Target, a DUF6881 domain-containing protein from Archangiaceae: MRYSAVRWLHPGQDFPVLLLSEHDDAGWEQRKVDVYRDGRVGFADAQEAHETQLACVRIPGLDDVAKEMAFDPTVLTREEFEHHWARRKSGGTDYWKSVLRSHGRTPGP

Starting antibody Fv, with heavy and light chains each numbered sequentially: VH: QVQLVQSGAEVKKPGASVKVSCKAFGYTFTYSIIHWVRQAPGQGLEWVGWIDARFGDTRYAQKFQGRVTMTRDTSISTAYMELSRLRSDDTAVYYCARLEVLDPSRELDYWGQGTMVTVSS VL: DIQMTQSPSSVSASVGDRVTIACQASQSIKKYLNWYQQRPGKAPQLLIYKASSLESGVPSRFSGSGSGTDFTLTINSLQPEDFATYYCQQFYRTTATFGGGTKLEIK

Here is the predicted structure of the unmutated complex.
Amino acid sequence: MRYSAVRWLHPGQDFPVLLLSEHDDAGWEQRKVDVYRDGRVGFADAQEAHETQLACVRIPGLDDVAKEMAFDPTVLTREEFEHHWARRKSGGTDYWKSVLRSHGRTPGP
Amino acid sequence: QVQLVQSGAEVKKPGASVKVSCKAFGYTFTYSIIHWVRQAPGQGLEWVGWIDARFGDTRYAQKFQGRVTMTRDTSISTAYMELSRLRSDDTAVYYCARLEVLDPSRELDYWGQGTMVTVSS
Amino acid sequence: DIQMTQSPSSVSASVGDRVTIACQASQSIKKYLNWYQQRPGKAPQLLIYKASSLESGVPSRFSGSGSGTDFTLTINSLQPEDFATYYCQQFYRTTATFGGGTKLEIK
């Protein structure tokens, strides 16, 4: 299992700006939390999906993702991902805005 | 500028095959899924399938299973759709369209110009 | 495959009118519905994604709503450039499906 935080660098409000993901070794997404600029989130796993869904294709390794100017990936620890996952329903916008700040993303209103 | 440029019009006889190309410009081709969508004259849009440009994984609409093959050549940023055992009701404009792999909204944001395929006896 | 039923198949309207186009899925697609505009002889263009989000550069007279199985596209105060064909499209899970289209004609 691999864990990542991908900053998605775009000016809009209607796409996520931080993508938190768990992938297997073959690149298949197992869980995700998509964080929007205003602190809204989408999340998904094999059993449920809320405001997003699991990727339908394999995701490239982080070195390849980093080649795209719009994406800025970092490695995430399993402990940090599980912490965020546990709060996917209960976290509230203040929690998720603080997560954005910890990844260098300025929250919006 | 993101742009998808497709191959030119084709005229085929029933029973033949056609292979349409879609060349990507202005972005990293291997970070996209290429969808193929067709439109018969005077008719609506019909989804044919998609190919993952990086890994080559495909999914086809059930109607086209066994007649369509999608491939790509990453060295020239080009996707292909081949449709075999053509019949007159395969006459349509065939479009390619881009989906970014990491985009959770799954919109088709850029479309090729279309390729007219005419199947006539 | 998820079936998408779009209605009406055509509508005649005048500049300044309000038009509503409906799209119904055969099973829940949550909010994974997109709307496209196609002008004659042109490729489709994205208008609305994720049921209600406007694509960049799309005029605010366009709006989308719905979730689950029932969706609408609304065009307020039609302009001459809005006379086109409109398609809904789902991409829930691994396959996509288009609605049959709605041709919007000048009255």

None of these binders has been made or tested, so every structure and binding effect is a prediction.

How is a mutant with heavy p.Tyr31Arg and light p.Tyr32Asn predicted to stack up against the starting design on binding?

Result: Behind it. Heavy Tyr31 rests against target Pro60 and Glu68 and hydrogen-bonds to the Asp64 backbone, while light Tyr32 lies against target Thr52 and Gln53 and bonds to their backbones. The mutant cannot be placed reliably on the target. Losing two aromatic rings plausibly costs packing, but neither substitution can be blamed alone.

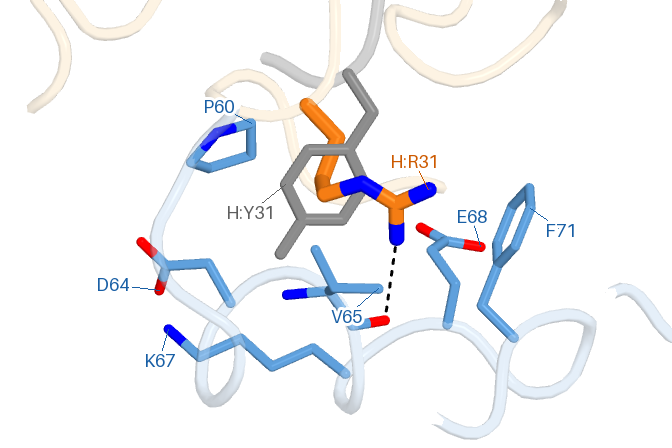
Heavy p.Tyr31Arg, with the old side chain in gray, the new one in orange, and target residues including Pro60, Asp64 and Glu68 in blue. The close-ups each come from a single predicted structure, whose polar contacts are dashed; the discussion ignores those that don't recur across predictions.

Would the light p.Thr94Met mutant be expected to bind more weakly than the starting design, or more strongly?

Result: More weakly, most likely. Light Thr94, in CDR-L3, only grazes target Cys56. The longer methionine may be hard to fit there, but with no dependable model of the complex, the cause stays open.

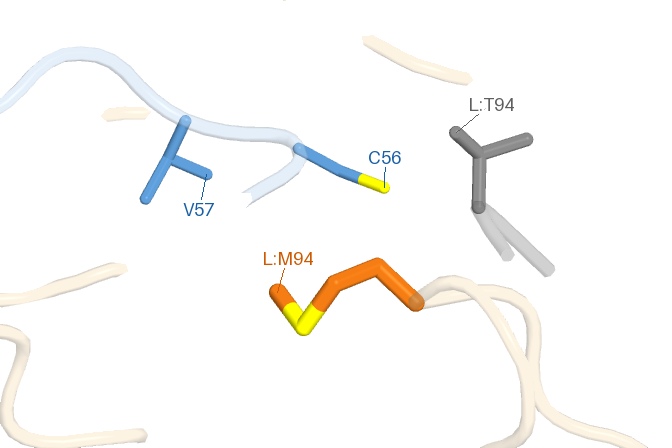
Light p.Thr94Met near target Cys56 and Val57.

Do heavy p.Arg54Ala and heavy p.Asp103Pro together make a better predicted binder?

Result: No, a worse one, so the starting design stays. Heavy Arg54 touches target Pro60 and forms a salt bridge with Asp64, and heavy Asp103 sits against target Trp8 and Phe15. The mutant's binding geometry is uncertain. Alanine cannot keep the bridge and proline may distort CDR-H3, so either could contribute.

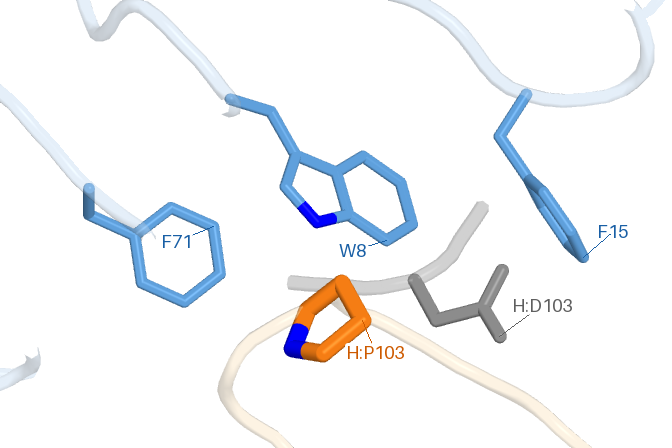
Heavy p.Asp103Pro with target Trp8, Phe15 and Phe71.

Is the joint effect of heavy p.Phe55Tyr and heavy p.Glu100Leu on computed affinity enhancing, neutral or detrimental?

Result: Enhancing, and both are carried forward in the best design so far. Heavy Phe55 touches target Arg58, Ile59 and Pro60, whereas tyrosine keeps only Arg58. Neither residue at heavy 100 contacts the target consistently, although heavy Ser105 now reaches target Phe15. These contacts do not clearly explain the gain; removing a charge from CDR-H3 may help the loop settle.

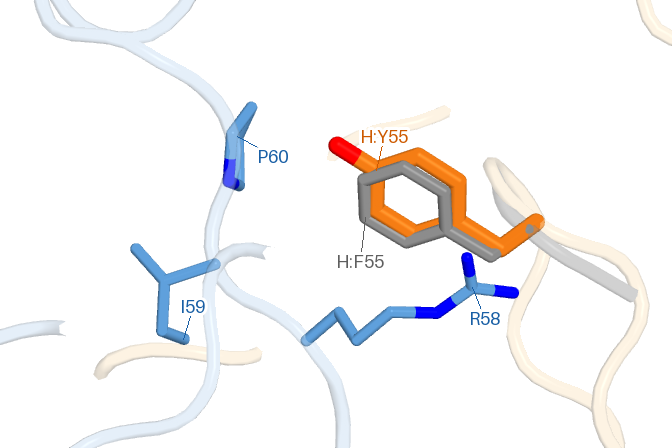
Heavy p.Phe55Tyr beside target Arg58, Ile59 and Pro60.

Would adding heavy p.Asp57Phe and light p.Glu55Trp give a stronger or a weaker predicted candidate for binding?

Result: Much weaker, it seems. Heavy Asp57 forms a salt bridge with target Arg58, while light Glu55 just brushes target Phe15. No trustworthy bound arrangement emerges with aromatic rings replacing both acids. Loss of the bridge is a likely cause, though the bulky tryptophan could also interfere.

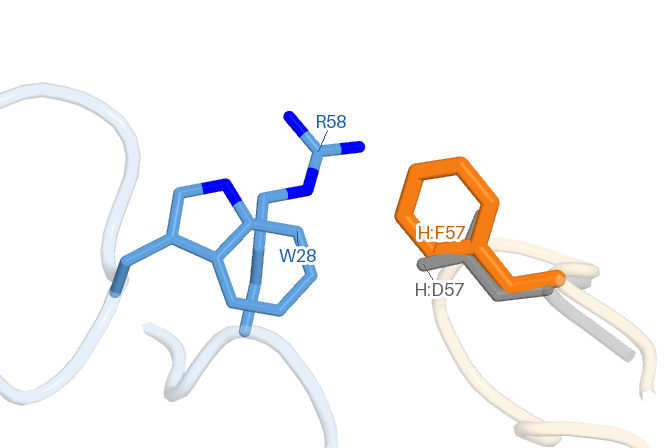
Heavy p.Asp57Phe with target Trp28 and Arg58.

How does a mutant with heavy p.Asp103Phe and light p.Tyr92Asn compare with the best design so far on predicted binding?

Result: Far behind it. Heavy Asp103 lies against target Trp8, and light Tyr92 makes only glancing contact with target Gln53. The mutant has no reliable placement from which to read new contacts. Phenylalanine may disturb CDR-H3, or the lost tyrosine may have supported CDR-L3.

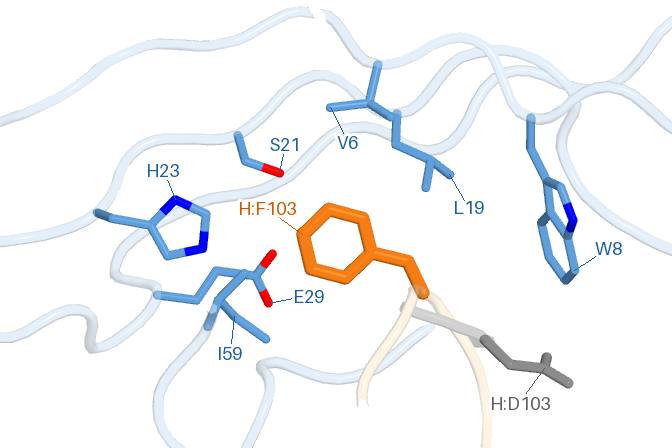
Heavy p.Asp103Phe among target residues including Trp8, Leu19 and Ile59.

Would the light p.Phe91Asp mutant be expected to bind more weakly than the best design so far, or more strongly?

Result: Probably neither; they are roughly equal, and light Phe91 stays. Both residues hydrogen-bond to target Gln53 through their own backbone, which may be why such different side chains are tolerated. Heavy Ser105 loses contact with target Phe15 at no evident cost.

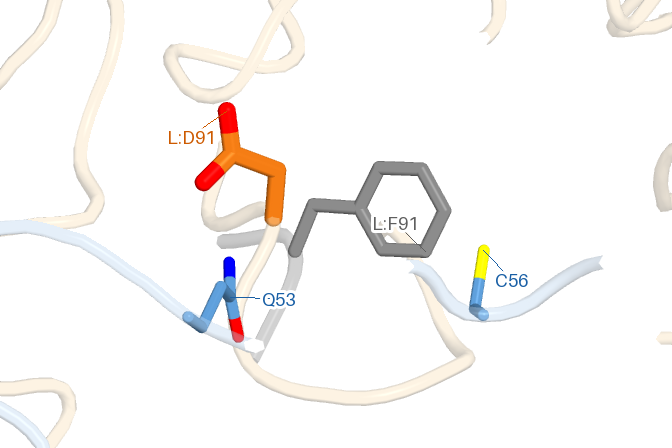
Light p.Phe91Asp near target Gln53 and Cys56.

Do heavy p.Ile33Ala and heavy p.Trp50Phe make this a better predicted binder?

Result: No, a worse one. Heavy Ile33 presses on target Val57, which alanine no longer reaches, while phenylalanine at heavy 50 keeps tryptophan's contacts with target Cys56 and Val57. New contacts elsewhere, including heavy Leu102 with target Val65, do not compensate. Thinner hydrophobic cover over Val57 is a reasonable explanation, and both substitutions could share in it.

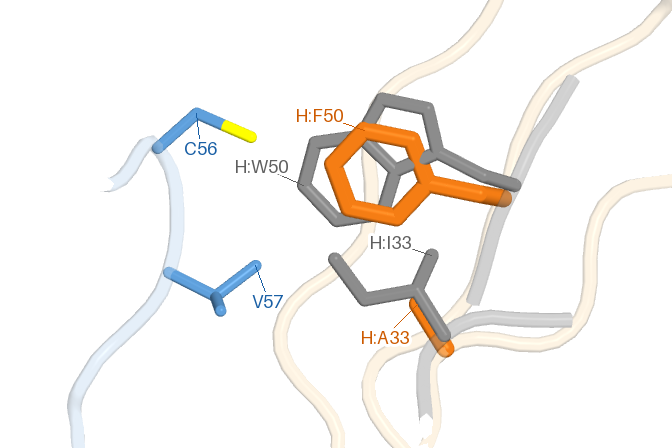
Heavy p.Trp50Phe and heavy p.Ile33Ala beside target Cys56 and Val57.

Is the effect of light p.Tyr32Asn alone on computed affinity enhancing, neutral or detrimental?

Result: Detrimental. Light Tyr32, in CDR-L1, covers target Thr52 and Gln53 and bonds to the Thr52 backbone. Asparagine offers only a hydrogen bond to Gln53, and light Arg93 loses its own backbone bond to that residue. A small polar group apparently cannot replace the broad surface of the ring.

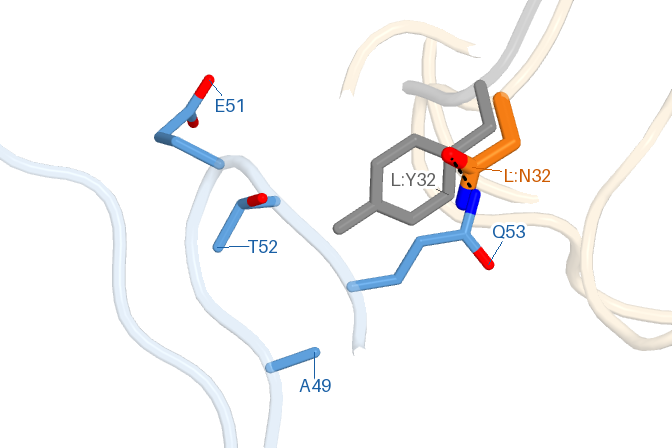
Light p.Tyr32Asn with target Ala49, Glu51, Thr52 and Gln53.

Would the heavy p.Pro104Asp mutant be a stronger or a weaker predicted candidate for binding?

Result: Stronger, it seems, and it becomes the best design so far. Heavy Pro104, in CDR-H3, touches target Trp8, Pro16 and Asp34. Aspartate gives up the first two and forms a salt bridge with target Lys32. That attraction appears to outweigh both the lost packing and the like charge of nearby Asp34.

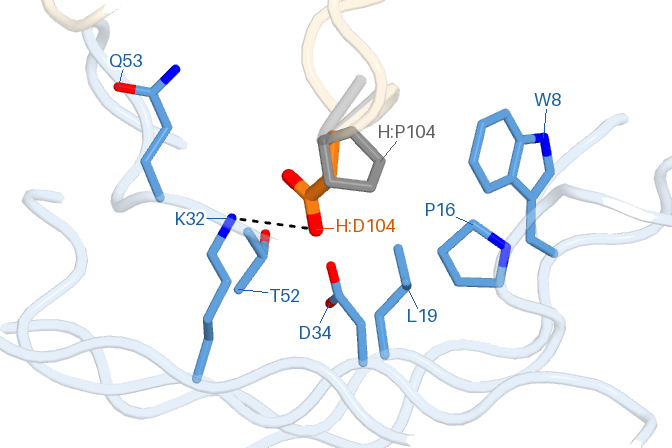
Heavy p.Pro104Asp among target residues including Trp8, Pro16, Lys32 and Asp34.

How is a mutant with heavy p.Asp104Lys and light p.Tyr92Leu predicted to stack up against the best design so far?

Result: Far behind it. Heavy Asp104 pairs with target Lys32, whereas light Tyr92 hardly meets target Gln53. The mutant's position on the target is unresolved. Charge reversal could turn attraction to Lys32 into repulsion, but both mutants that replace light Tyr92 fare very poorly, so that substitution may matter too.

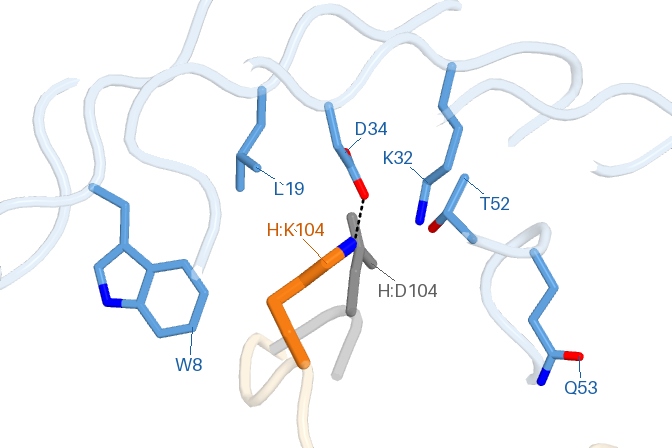
Heavy p.Asp104Lys with target residues including Lys32 and Asp34.

Would the heavy p.Ile33Arg mutant be expected to bind more weakly than the best design so far, or more strongly?

Result: Much more weakly, most likely. Heavy Ile33, in CDR-H1, makes a nonpolar contact with target Val57, and no convincing complex is modelled with arginine there. A long, charged side chain probably suits this spot poorly. A preference for compact hydrophobic bulk would also fit the earlier alanine-containing mutant.

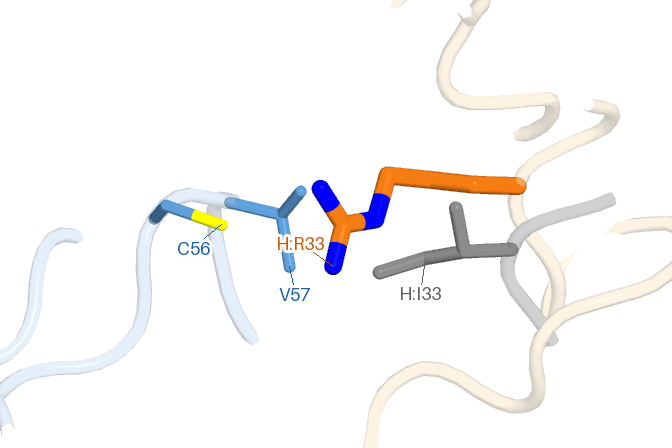
Heavy p.Ile33Arg near target Cys56 and Val57.

Does heavy p.Trp50Leu make this a better predicted binder?

Result: No, a far worse one. Heavy Trp50, in CDR-H2, lies across target Cys56 and Val57, but leucine holds no lasting contact. Hydrogen bonds also shift: heavy Arg59 gains one to target Cys56, while the light chain loses bonds to target Asp14 and Gln53. Since phenylalanine keeps the local contacts, reaching this patch seems to require an aromatic ring.

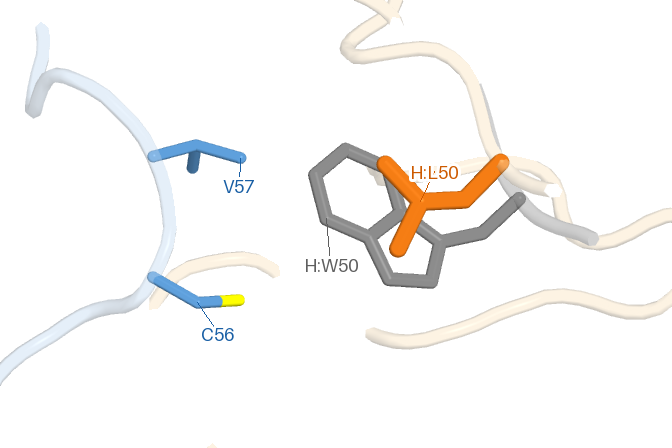
Heavy p.Trp50Leu beside target Cys56 and Val57.

Is the effect of heavy p.Tyr55Phe on computed affinity enhancing, neutral or detrimental?

Result: Neutral, and heavy Tyr55 stays. Tyrosine touches target Arg58, and phenylalanine adds Ile59 and Pro60 without evident benefit. Either ring seems to serve, which suggests that heavy p.Glu100Leu supplies the earlier paired gain, although the design has since changed at heavy 104.

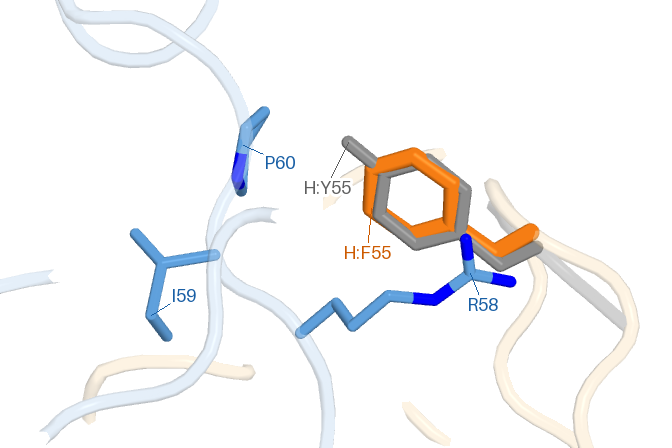
Heavy p.Tyr55Phe with target Arg58, Ile59 and Pro60.

Would the heavy p.Tyr31Leu mutant be a stronger or a weaker predicted candidate for binding?

Result: Much stronger, it seems, and it becomes the best design so far. Heavy Tyr31 contacts target Pro60, Asp64, Val65 and Glu68, bonding to the backbones of Asp64 and Val65. Leucine gives up those bonds and nestles among Pro60, Val65, Glu68 and Phe71, while heavy Thr28 gains a bond to the target Lys67 backbone. The smaller, branched side chain probably fits this largely hydrophobic patch better.

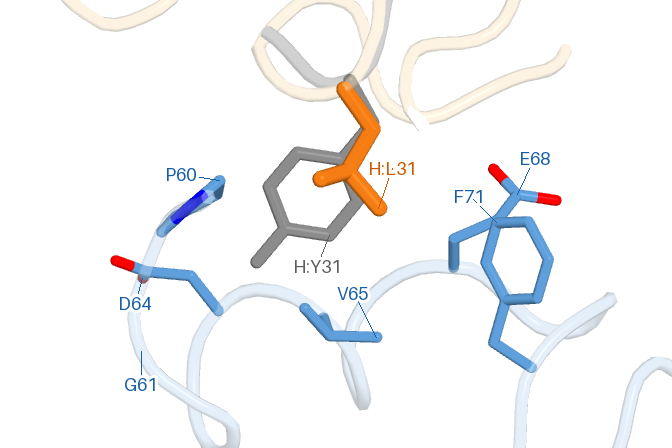
Heavy p.Tyr31Leu among target residues including Pro60, Val65, Glu68 and Phe71.

How does the heavy p.Asp57Tyr mutant compare with the best design so far on predicted binding?

Result: Far behind it. The salt bridge from heavy Asp57 to target Arg58 disappears, and tyrosine finds no stable contact in return. With no second substitution involved, this points to the value of a negative charge here, consistent with the mutant carrying phenylalanine at this position.

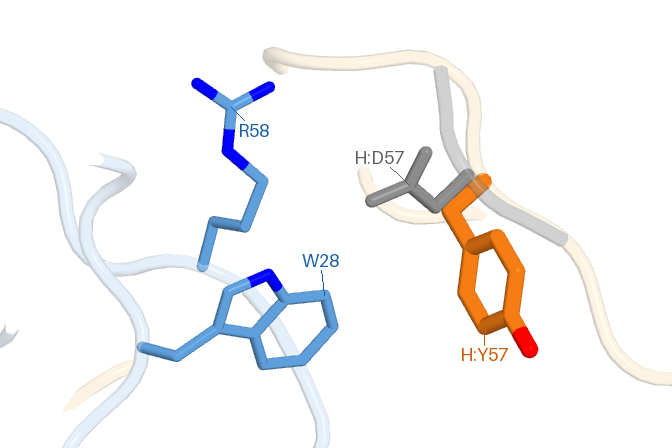
Heavy p.Asp57Tyr near target Trp28 and Arg58.

Would the heavy p.Asp103Ser mutant be expected to bind more weakly than the best design so far, or more strongly?

Result: More weakly, most likely. Serine keeps aspartate's contact with target Trp8, but heavy Asp104 loses its salt bridge to target Lys32, and heavy Arg106 its hydrogen bond to target Gln53. Heavy Asp103 may therefore help position CDR-H3, which would also fit the mutants carrying proline or phenylalanine here.

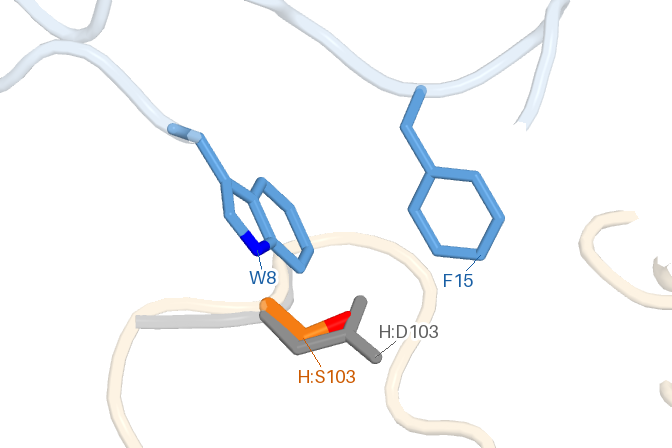
Heavy p.Asp103Ser beside target Trp8 and Phe15.

Do heavy p.Leu31Trp and light p.Lys30Tyr make this a better predicted binder?

Result: No, a worse one. Heavy Trp31 keeps contact with target Pro60, Val65 and Glu68 and adds a hydrogen bond to Glu68, but misses Phe71. Light Tyr30 touches target Ala49 without lysine's bond to its backbone. Heavy Thr28 loses bonds to target Lys67 and Glu68, and heavy Arg54 its bridge to target Asp64. The large tryptophan may displace its neighbours, though the two substitutions cannot be separated.

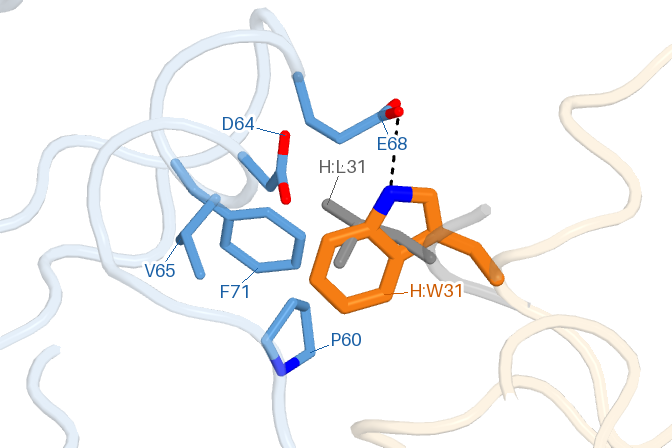
Heavy p.Leu31Trp with target Pro60, Asp64, Val65, Glu68 and Phe71.

The best design overall carries heavy p.Tyr31Leu, p.Phe55Tyr, p.Glu100Leu and p.Pro104Asp, with an unchanged light chain. Its interface is confidently modelled, and it is predicted to bind far better than the starting design.

Its sequence: VH: QVQLVQSGAEVKKPGASVKVSCKAFGYTFTLSIIHWVRQAPGQGLEWVGWIDARYGDTRYAQKFQGRVTMTRDTSISTAYMELSRLRSDDTAVYYCARLLVLDDSRELDYWGQGTMVTVSS VL: DIQMTQSPSSVSASVGDRVTIACQASQSIKKYLNWYQQRPGKAPQLLIYKASSLESGVPSRFSGSGSGTDFTLTINSLQPEDFATYYCQQFYRTTATFGGGTKLEIK

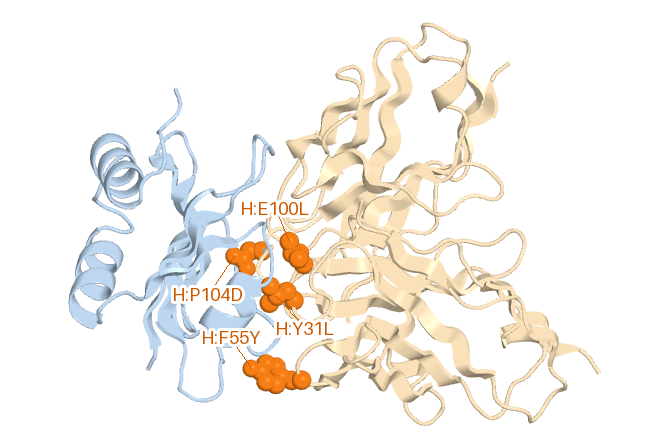
The whole final complex, with the target in pale blue, the binder in pale orange, and side chains that differ from the start as orange spheres.

Against this target, the predictions favor well-fitted hydrophobic side chains flanked by matched charges. Leucine at heavy 31 suits the patch around target Pro60, Val65 and Phe71, and heavy Leu100 and Leu102 also reach Phe71 in the final model. Target Val57 is best covered by isoleucine at heavy 33 and tryptophan at heavy 50. Aspartates at heavy 57 and 104 pair with target Arg58 and Lys32, respectively, and heavy Arg54 pairs with target Asp64. The predictions also favor keeping heavy Asp103 beside target Trp8 and light Tyr32 over target Thr52 and Gln53. There is more freedom at heavy 55, where phenylalanine or tyrosine serves, and at light 91, which bonds through its backbone.

The predictions argue against arginine at heavy 33, leucine at heavy 50, an aromatic ring at heavy 57, serine at heavy 103, asparagine at light 32 and methionine at light 94. Arginine or tryptophan at heavy 31, lysine at heavy 104 and replacement of light Tyr92 also look unfavorable, though that evidence comes only from paired substitutions.